The target was a Prolixibacteraceae protein containing the C-terminal domain of transcription elongation factor GreA/GreB. Its binding site spanned strands, loops and helices, with aromatic and aliphatic side chains set among charged ones.

Target sequence: MTSMTQENEIISVLDFERIMRCIVTAEKEYADQIVNLKQLKKRVLAAQKVQVDEIPPDIITMGSVIEIKTDDDNFTFKLELVYPEFENVRENKISVFSNLGSAIFLRKSNDVITYQAWGKEHRIKVLSIHYQPEAVGDFNI

Starting nanobody: QLQLVESGGGLVQAGGSMRLSCAASRNIIDYDMGWHRQAPGKQRELVAKITGGETFYADSVKGRFTISRDNTKNTVYLQMNSLKVEDTAVYYCAAEYANIGLLYWGQGTQVTVSS

Predicted complex (target, then binder):
């Protein structure tokens, strides 16, 4: 598989270091089910590493709050992208290791993204980023 | 994130019965729950699904398998009766958050039906 991310995807050094620790731990726990994790790992490793204050404001980062539109024209969904231990779907906190979360991480506003669920392909558009921690100087881990 | 752990698999003679359980780490009331299976050399296939008040079964298991859920225990069951050798497979519990297709898998439990 050709890397689609060589020139286009950007990750902060902070997010890189934290997500790689989480990926290594998850590989031990989910070895039989790591297809999403393997693809996410490849993208993260290939991404350009920059300092947190160099992240463009249109990149979906850890802790970002975004709004997406699904194939249903009347359905929109606002979510916060979080690490797995903070997932809470009733509060719209979606794990970066979920099929949706891994598909949107490091993508940009206005991207059209596909991901698989239950043998079906879902297609979504990123409508907007309502909050990006880096844009407001929120560099907490 | 939601974690799913299957149990109850093992060896059973053809014509026998077996009940699989899937324990979820969180409340599952908002999820569609299902069982899939994968036989050696075959693609993973949906066996049974429960969505709200509706159930679905693959044709190959209708009348023999029953899916049920206990939301108070965050557990889903697959009752398998009149087992056949072709039911031999790894059985996976799956959960889908209904609004946006968030999908979670268990690590699977082996069911082996001997003739």
């Amino acid at each position: 598989m050709t890397s689609m991310t060589q020139e286009n995807e950007i990750i902060s050094v902070l997010d890189f270091e934290r997500i790689m620790r989480c990926i290594v731990t998850a590989e031990k726990e989910y070895a039989d089910q790591i297809v999403n994790l393997k693809q996410l790992k490849k993208r993260v490793l290939a991404a350009q590493k920059v300092q947190v204050d160099e992240i463009p404001p249109d990149i979906i980062t850890m802790g970002s709050v975004i709004e997406i539109k699904t194939d249903d024209d009347n359905f929109t969904f606002k979510l916060e992208l979080v690490y797995p231990e903070f997932e809470n779907v009733r509060e719209n906190k979606i794990s970066v290791f979920s099929n949706l979360g891994s598909a949107i991480f490091l993508r940009k506003s206005n991207d059209v993204i596909t991901y698989q669920a239950w043998g079906k392909e879902h297609r979504i558009k990123v409508l907007s980023i309502h909050y990006q921690p880096e844009a407001v100087g929120d560099f907490n881990i | 994130q939601l974690q799913l752990v299957e149990s109850g698999g093992g060896l059973v003679q053809a014509g026998g019965s077996m009940r699989l359980s899937c324990a979820a780490s969180r409340n599952i009331i908002d999820y569609d729950m299902g069982w899939h299976r994968q036989a050696p050399g075959k693609q993973r296939e949906l066996v049974a699904k429960i969505t709200g008040g509706e159930t679905f079964y693959a044709d190959s298991v209708k009348g023999r398998f029953t899916i049920s859920r206990d939301n108070t225990k965050n557990t889903v069951y697959l009752q398998m009766n009149s087992l056949k050798v072709e039911d031999t497979a790894v059985y996976y519990c799956a959960a889908e958050y209904a609004n946006i297709g968030l999908l979670y898998w268990g690590q699977g439990t082996q069911v082996t039906v001997s003739s």

Both chains are numbered sequentially, without an antibody numbering scheme. All structures and binding effects described here were predicted by computation, and none was measured.

In the starting model, binder CDR3 lay against target F75, F77, V89, I94 and L100, and its backbone hydrogen-bonded to target N99 and Y115. Binder H36, L46, K49, A94, E96 and L103 surrounded target W118. Binder D30 formed a salt bridge with target R90, and binder Y104 hydrogen-bonded to target E87. Every substitution below was made in the binder, and each mutant was compared with the parent sequence, meaning the best design at that point.

The first mutant combined N99R and G101H in CDR3, and predicted affinity increased greatly. Arginine kept the asparagine's contact with target F75. Histidine retained the backbone hydrogen bond to target N99 and added packing against target Y115 and H122, which glycine had no side chain to reach. Filling that space plausibly helped, although the substitutions were not tested separately. This mutant became the parent sequence.

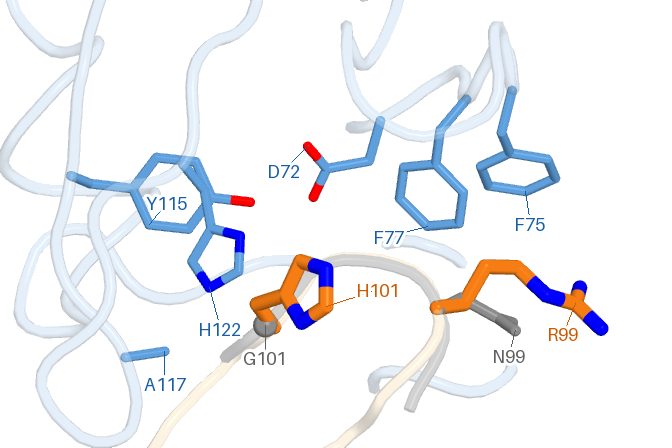
G101H and N99R near target F75, Y115 and H122, with old side chains in gray, new ones in orange and target residues in blue. In every panel, a dashed line is a polar contact in that particular model; the discussion ignores those that don't recur across predictions.

With E96S and H101G in CDR3, the nanobody was expected to be a much weaker binder. In the parent sequence, E96 packed against and hydrogen-bonded to target W118, while H101 met target Y115 and H122. The mutant could not be placed reliably on the target, so its contacts were unknown. Shortening either side chain may have removed needed support, and neither substitution was kept.

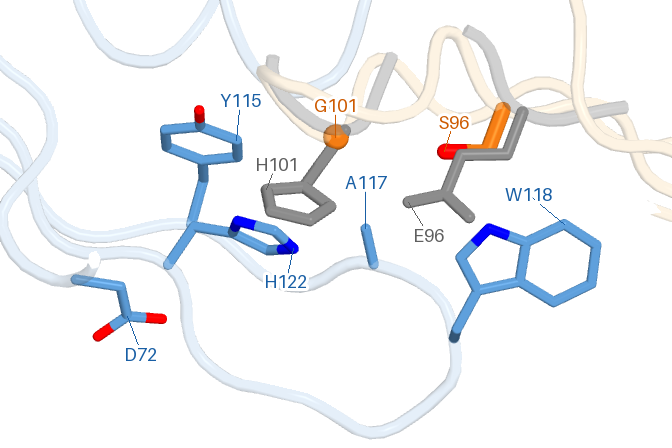
H101G and E96S, shown with target Y115, W118 and H122.

I100L and L103M, also in CDR3, increased predicted affinity. Leucine at binder position 100 preserved the contacts with target F77, L100 and Y115 and also reached target I94. Methionine still lay against target A117 and W118, and now packed against target N99 as well as bonding to it through the backbone. Binder L102 gained contact with target V89, while binder R99 lost target F75. The reshaped hydrophobic side chains may have fitted the surface more closely, and both were carried forward.

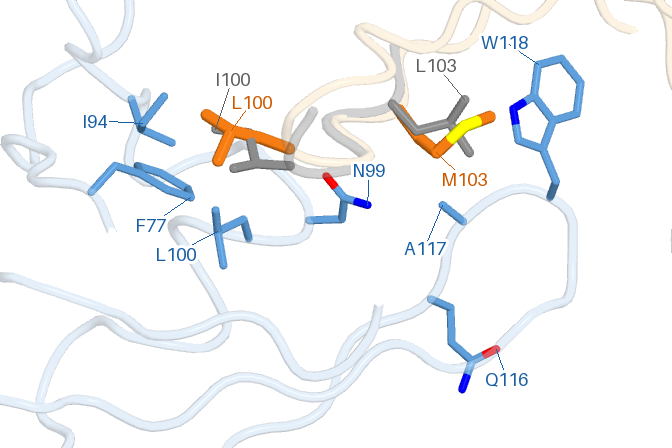
I100L and L103M among target F77, I94, N99 and W118.

Pairing D30Q in CDR1 with H101M in CDR3 decreased predicted affinity sharply. Neutral glutamine gave up the salt bridge to target R90 and hardly reached that residue. Methionine kept the histidine's partners, but binder L46 and K49 lost target W118, and binder L100 lost target L100. The missing charge pair was a plausible cause, though H101M could also have contributed. The parent sequence was retained.

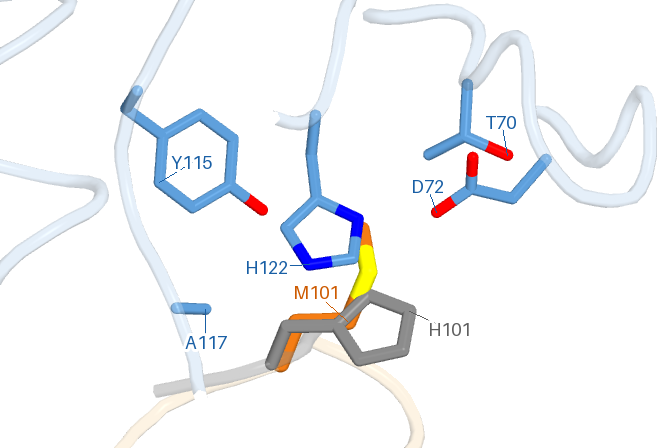
H101M beside target D72, Y115 and H122.

The CDR3 mutant Y97F with H101P was expected to bind far more weakly and was set aside. Phenylalanine rested on target V89 as tyrosine had. Proline touched target T70, L100 and Y115, but lost the contact with target H122 and the backbone hydrogen bond to target N99. Backbone bonds from binder L100 to target Y115 and from binder W105 to target Q33 also disappeared. Proline lacks an amide hydrogen and restricts the backbone, which probably suited this stretch poorly.

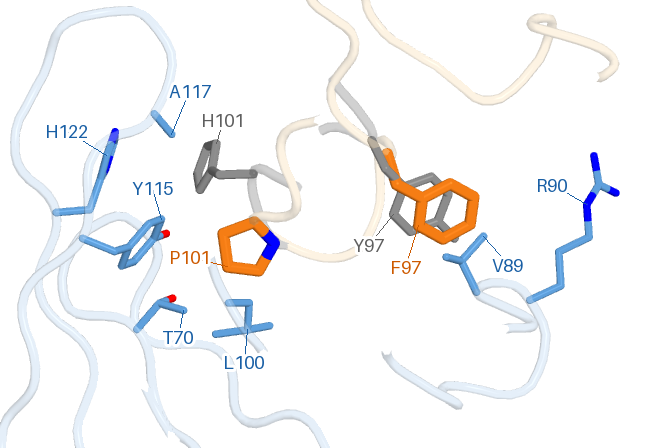
H101P and Y97F with target T70, V89, L100 and Y115.

L102K alone produced a large decrease in predicted affinity and was not kept. This CDR3 leucine had sat among target V89, I94 and L100, and no dependable arrangement of the complex emerged with lysine. The likely reason was the cost of taking a charged group out of water and into a hydrophobic patch.

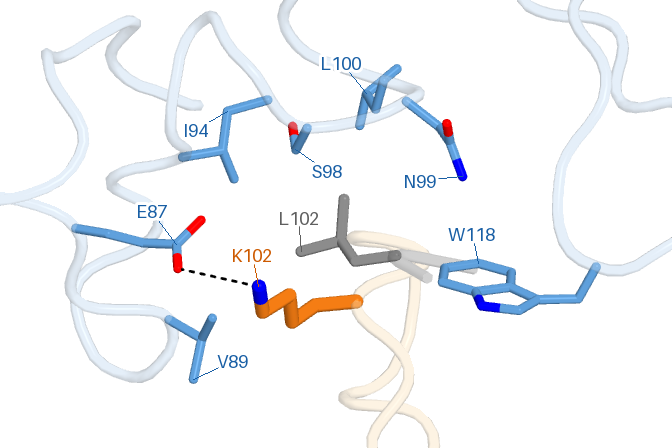
L102K and the surrounding target residues V89, I94 and L100.

When G34Y in CDR1 accompanied Y104R in CDR3, predicted affinity fell steeply. Binder G34 had only grazed target W118, whereas binder Y104 had packed against and hydrogen-bonded to target E87. The mutant's binding geometry was uncertain. Crowding near W118 or loss of the ring at position 104 could have been responsible, even though arginine can pair with glutamate. The parent sequence stayed unchanged.

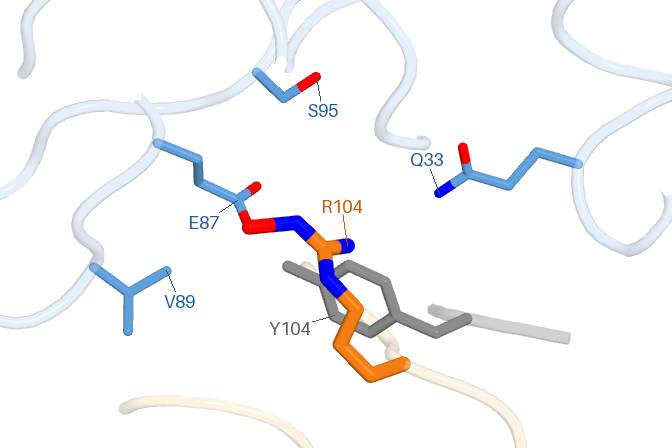
Y104R near target Q33, E87, V89 and S95.

The single CDR3 substitution L102V was expected to give a stronger binder. Valine kept target V89 and L100 but no longer reached target I94. Binder N27 gained a backbone hydrogen bond to target R90, and binder Y97 packed against the same arginine. Meanwhile, binder Q1 lost its bond to target S95, and binder L100 lost target I94 and L100. A smaller side chain that was still hydrophobic may have let the loops settle toward R90. V102 entered the parent sequence.

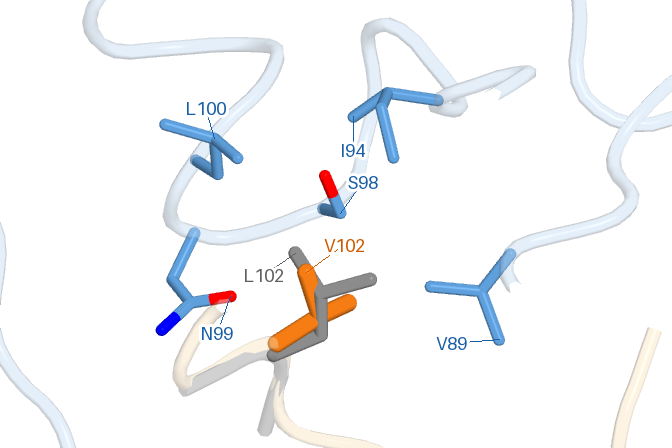
L102V alongside target V89, I94 and L100.

L100F together with Y104P, both in CDR3, greatly decreased predicted affinity. Binder L100 had contacted target F77 and L79 and made a backbone bond to target Y115, while binder Y104 had engaged target E87. No trustworthy model of the bound mutant was obtained. Phenylalanine may have been too bulky, or proline may have disturbed the loop while removing the tyrosine's interactions. Both were dropped.

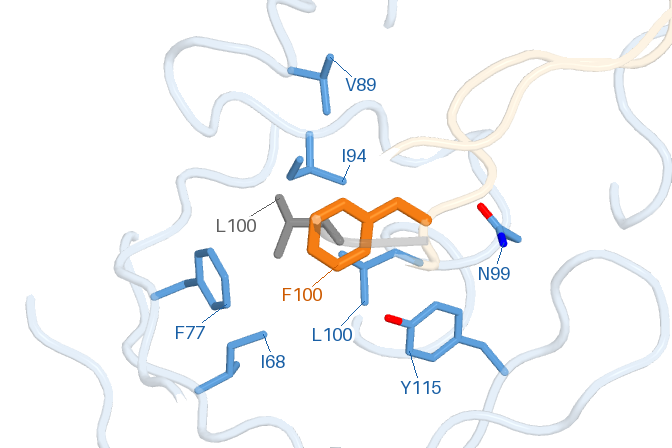
L100F laid onto the earlier design's pose, with target F77, I94, L100 and Y115.

A mutant carrying H101Q and M103Q in CDR3 was expected to be a far weaker binder and was not retained. Binder Q101 hydrogen-bonded to target H122, but lacked the packing on target Y115 and the bond to target D72 that histidine made in the current parent sequence. Binder Q103 added a bond to the backbone of target W118 but stopped packing against target N99. Binder L100 and V102 also lost target L79 and V89, respectively. New polar contacts apparently did not repay these losses.

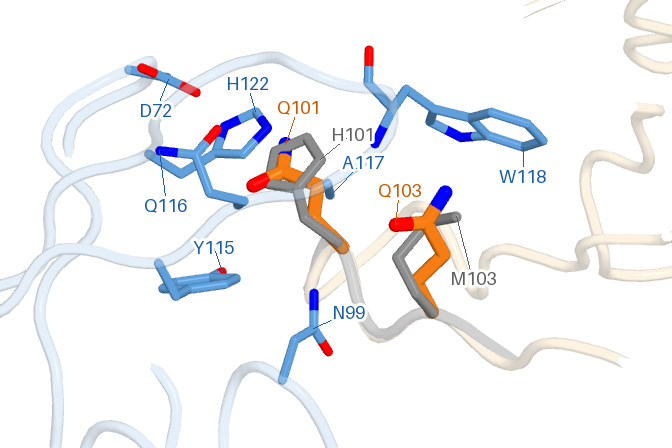
H101Q and M103Q with target D72, N99, Y115, W118 and H122.

Combining D32I in CDR1 with R99Y in CDR3 led to a large drop in predicted affinity. Isoleucine packed against target W118, which aspartate had scarcely touched. Tyrosine largely lost the arginine's contact with target F77, and the bond between binder H101 and target D72 vanished. These losses may have outweighed the added packing, though neither substitution could be singled out. The parent sequence stood.

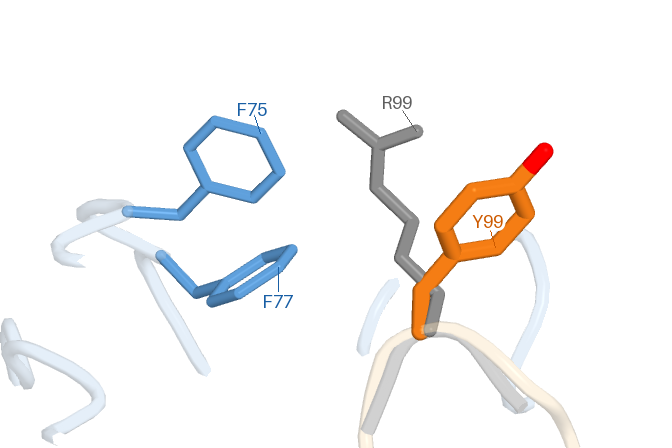
R99Y next to target F75 and F77.

Y97P with V102L in CDR3 was predicted to bind much more weakly and was discarded. Binder Y97 had rested against target V89 and R90, and binder V102 against target V89 and L100, but the mutant had no reliable placement. Because V102L simply restored the previous parent sequence, which had a well-defined interface, proline was the likelier cause. It both removed the aromatic ring and constrained the loop.

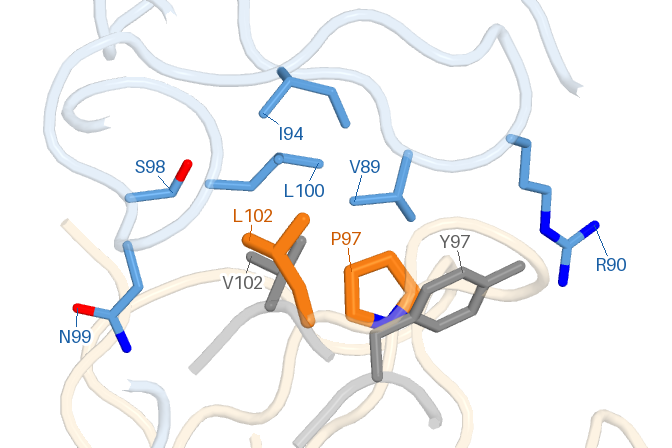
V102L and Y97P near target V89, R90, I94 and L100.

For the CDR3 pair H101N and Y104V, predicted affinity decreased substantially. Asparagine kept the contacts with target N99, Y115 and H122, but its side chain hydrogen-bonded to H122 instead of target D72. Valine fell almost out of reach of target E87, forfeiting the tyrosine's packing and hydrogen bond. Either loss could have mattered, and neither substitution was carried forward.

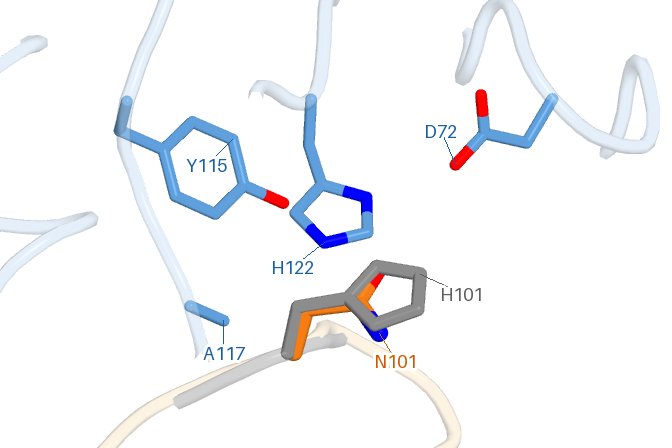
H101N with target D72, Y115, A117 and H122.

G34I in CDR1, on its own, was expected to yield a much weaker binder. Isoleucine packed against target W118, where glycine had made little contact. However, binder K49 lost that tryptophan, and binder N27 and Y97 lost their backbone bond and packing, respectively, with target R90. Added bulk probably shifted the binder, and new contacts from binder Q1 to target P84 and S95 did not compensate. Glycine was retained.

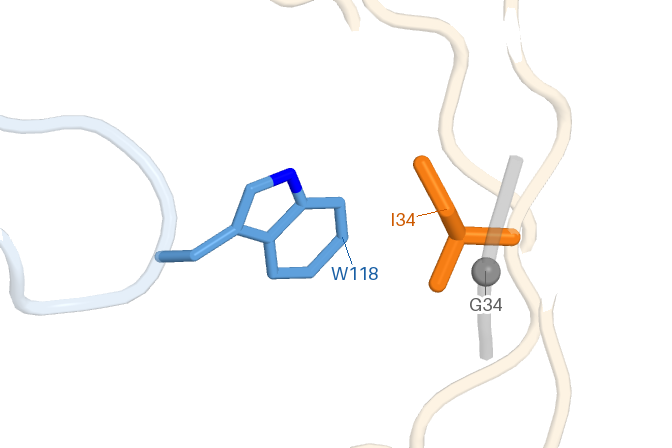
G34I beside target W118.

N27D in CDR1 and R99I in CDR3 left predicted affinity essentially unchanged. Aspartate kept the backbone bond to target R90 and replaced the side-chain hydrogen bond with a salt bridge. Isoleucine contacted target F77 as arginine had. Both positions may have been tolerant, or opposing effects may have cancelled. The parent sequence was kept.

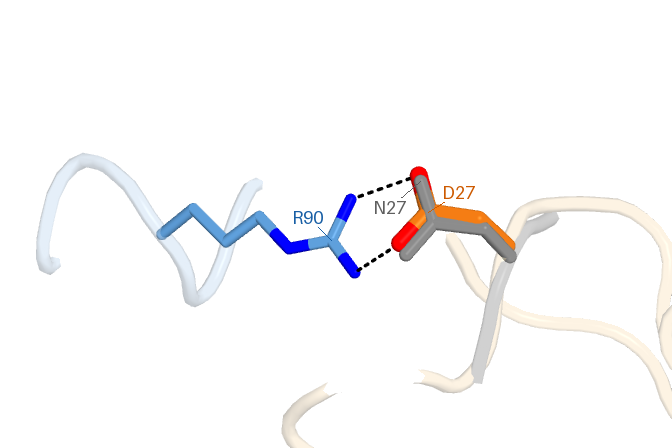
N27D beside target R90.

The mutant with K49S in CDR2 and Y97P in CDR3 showed a large decrease in predicted affinity. Binder K49 had flanked target W118, and binder Y97 had covered target V89 and R90. The new contacts could not be determined with confidence. The result resembled that of the other Y97P mutant, although shortening the lysine may have added to the effect.

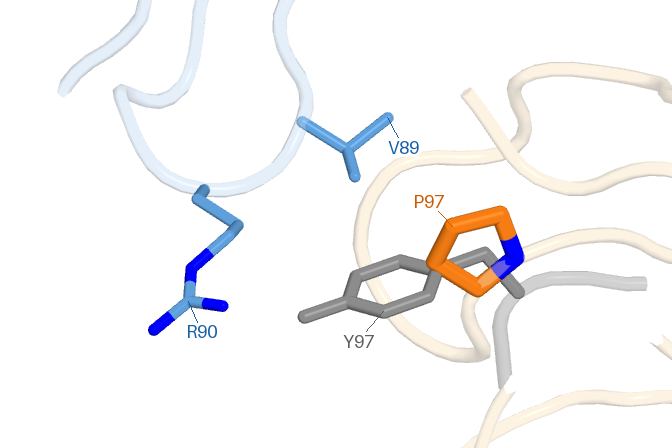
Y97P with target V89 and R90.

The best design overall carried N99R, I100L, G101H, L102V and L103M, all in CDR3. Its interface was modelled with confidence, and it was expected to be a much stronger binder than the starting nanobody.

Final sequence: QLQLVESGGGLVQAGGSMRLSCAASRNIIDYDMGWHRQAPGKQRELVAKITGGETFYADSVKGRFTISRDNTKNTVYLQMNSLKVEDTAVYYCAAEYARLHVMYWGQGTQVTVSS

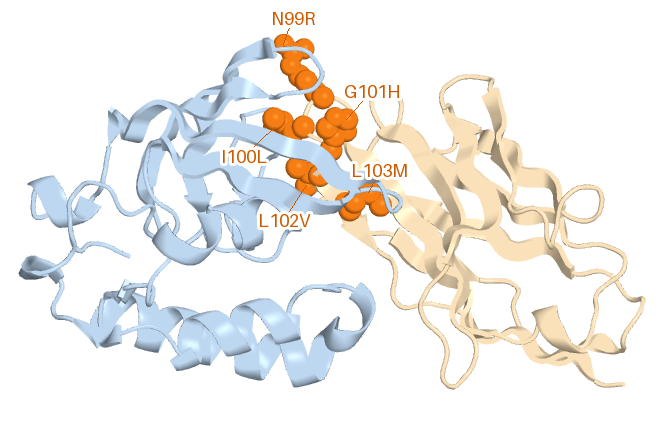
The whole final complex, with the target in pale blue, the binder in pale orange and side chains that differ from the start as orange spheres.

Against this target, the predictions favored a CDR3 whose backbone bonded to target N99 and Y115 and whose hydrophobic side chains fitted the surface. In the best design, binder L100 met target F77 and L79, the small binder V102 met target V89 and L100, and binder M103 met target N99, A117 and W118. Histidine was favored at binder position 101, where it could both pack against target Y115 and H122 and bond to target D72. Every mutant that replaced it fared much worse, although each also carried a second substitution.

Around this core, the predictions favored keeping the acidic binder D30 near target R90, an aromatic ring at binder position 97 over target V89 and R90, and binder Y104 against target E87. They also favored leaving the pocket for target W118 intact, with binder K49 and E96 lining it and G34 leaving room. Binder positions 27 and 99 appeared more permissive. The changes to avoid, according to the models, were lysine at position 102, bulk at position 34 and proline at the CDR3 positions tried, along with new contacts gained at the expense of established packing.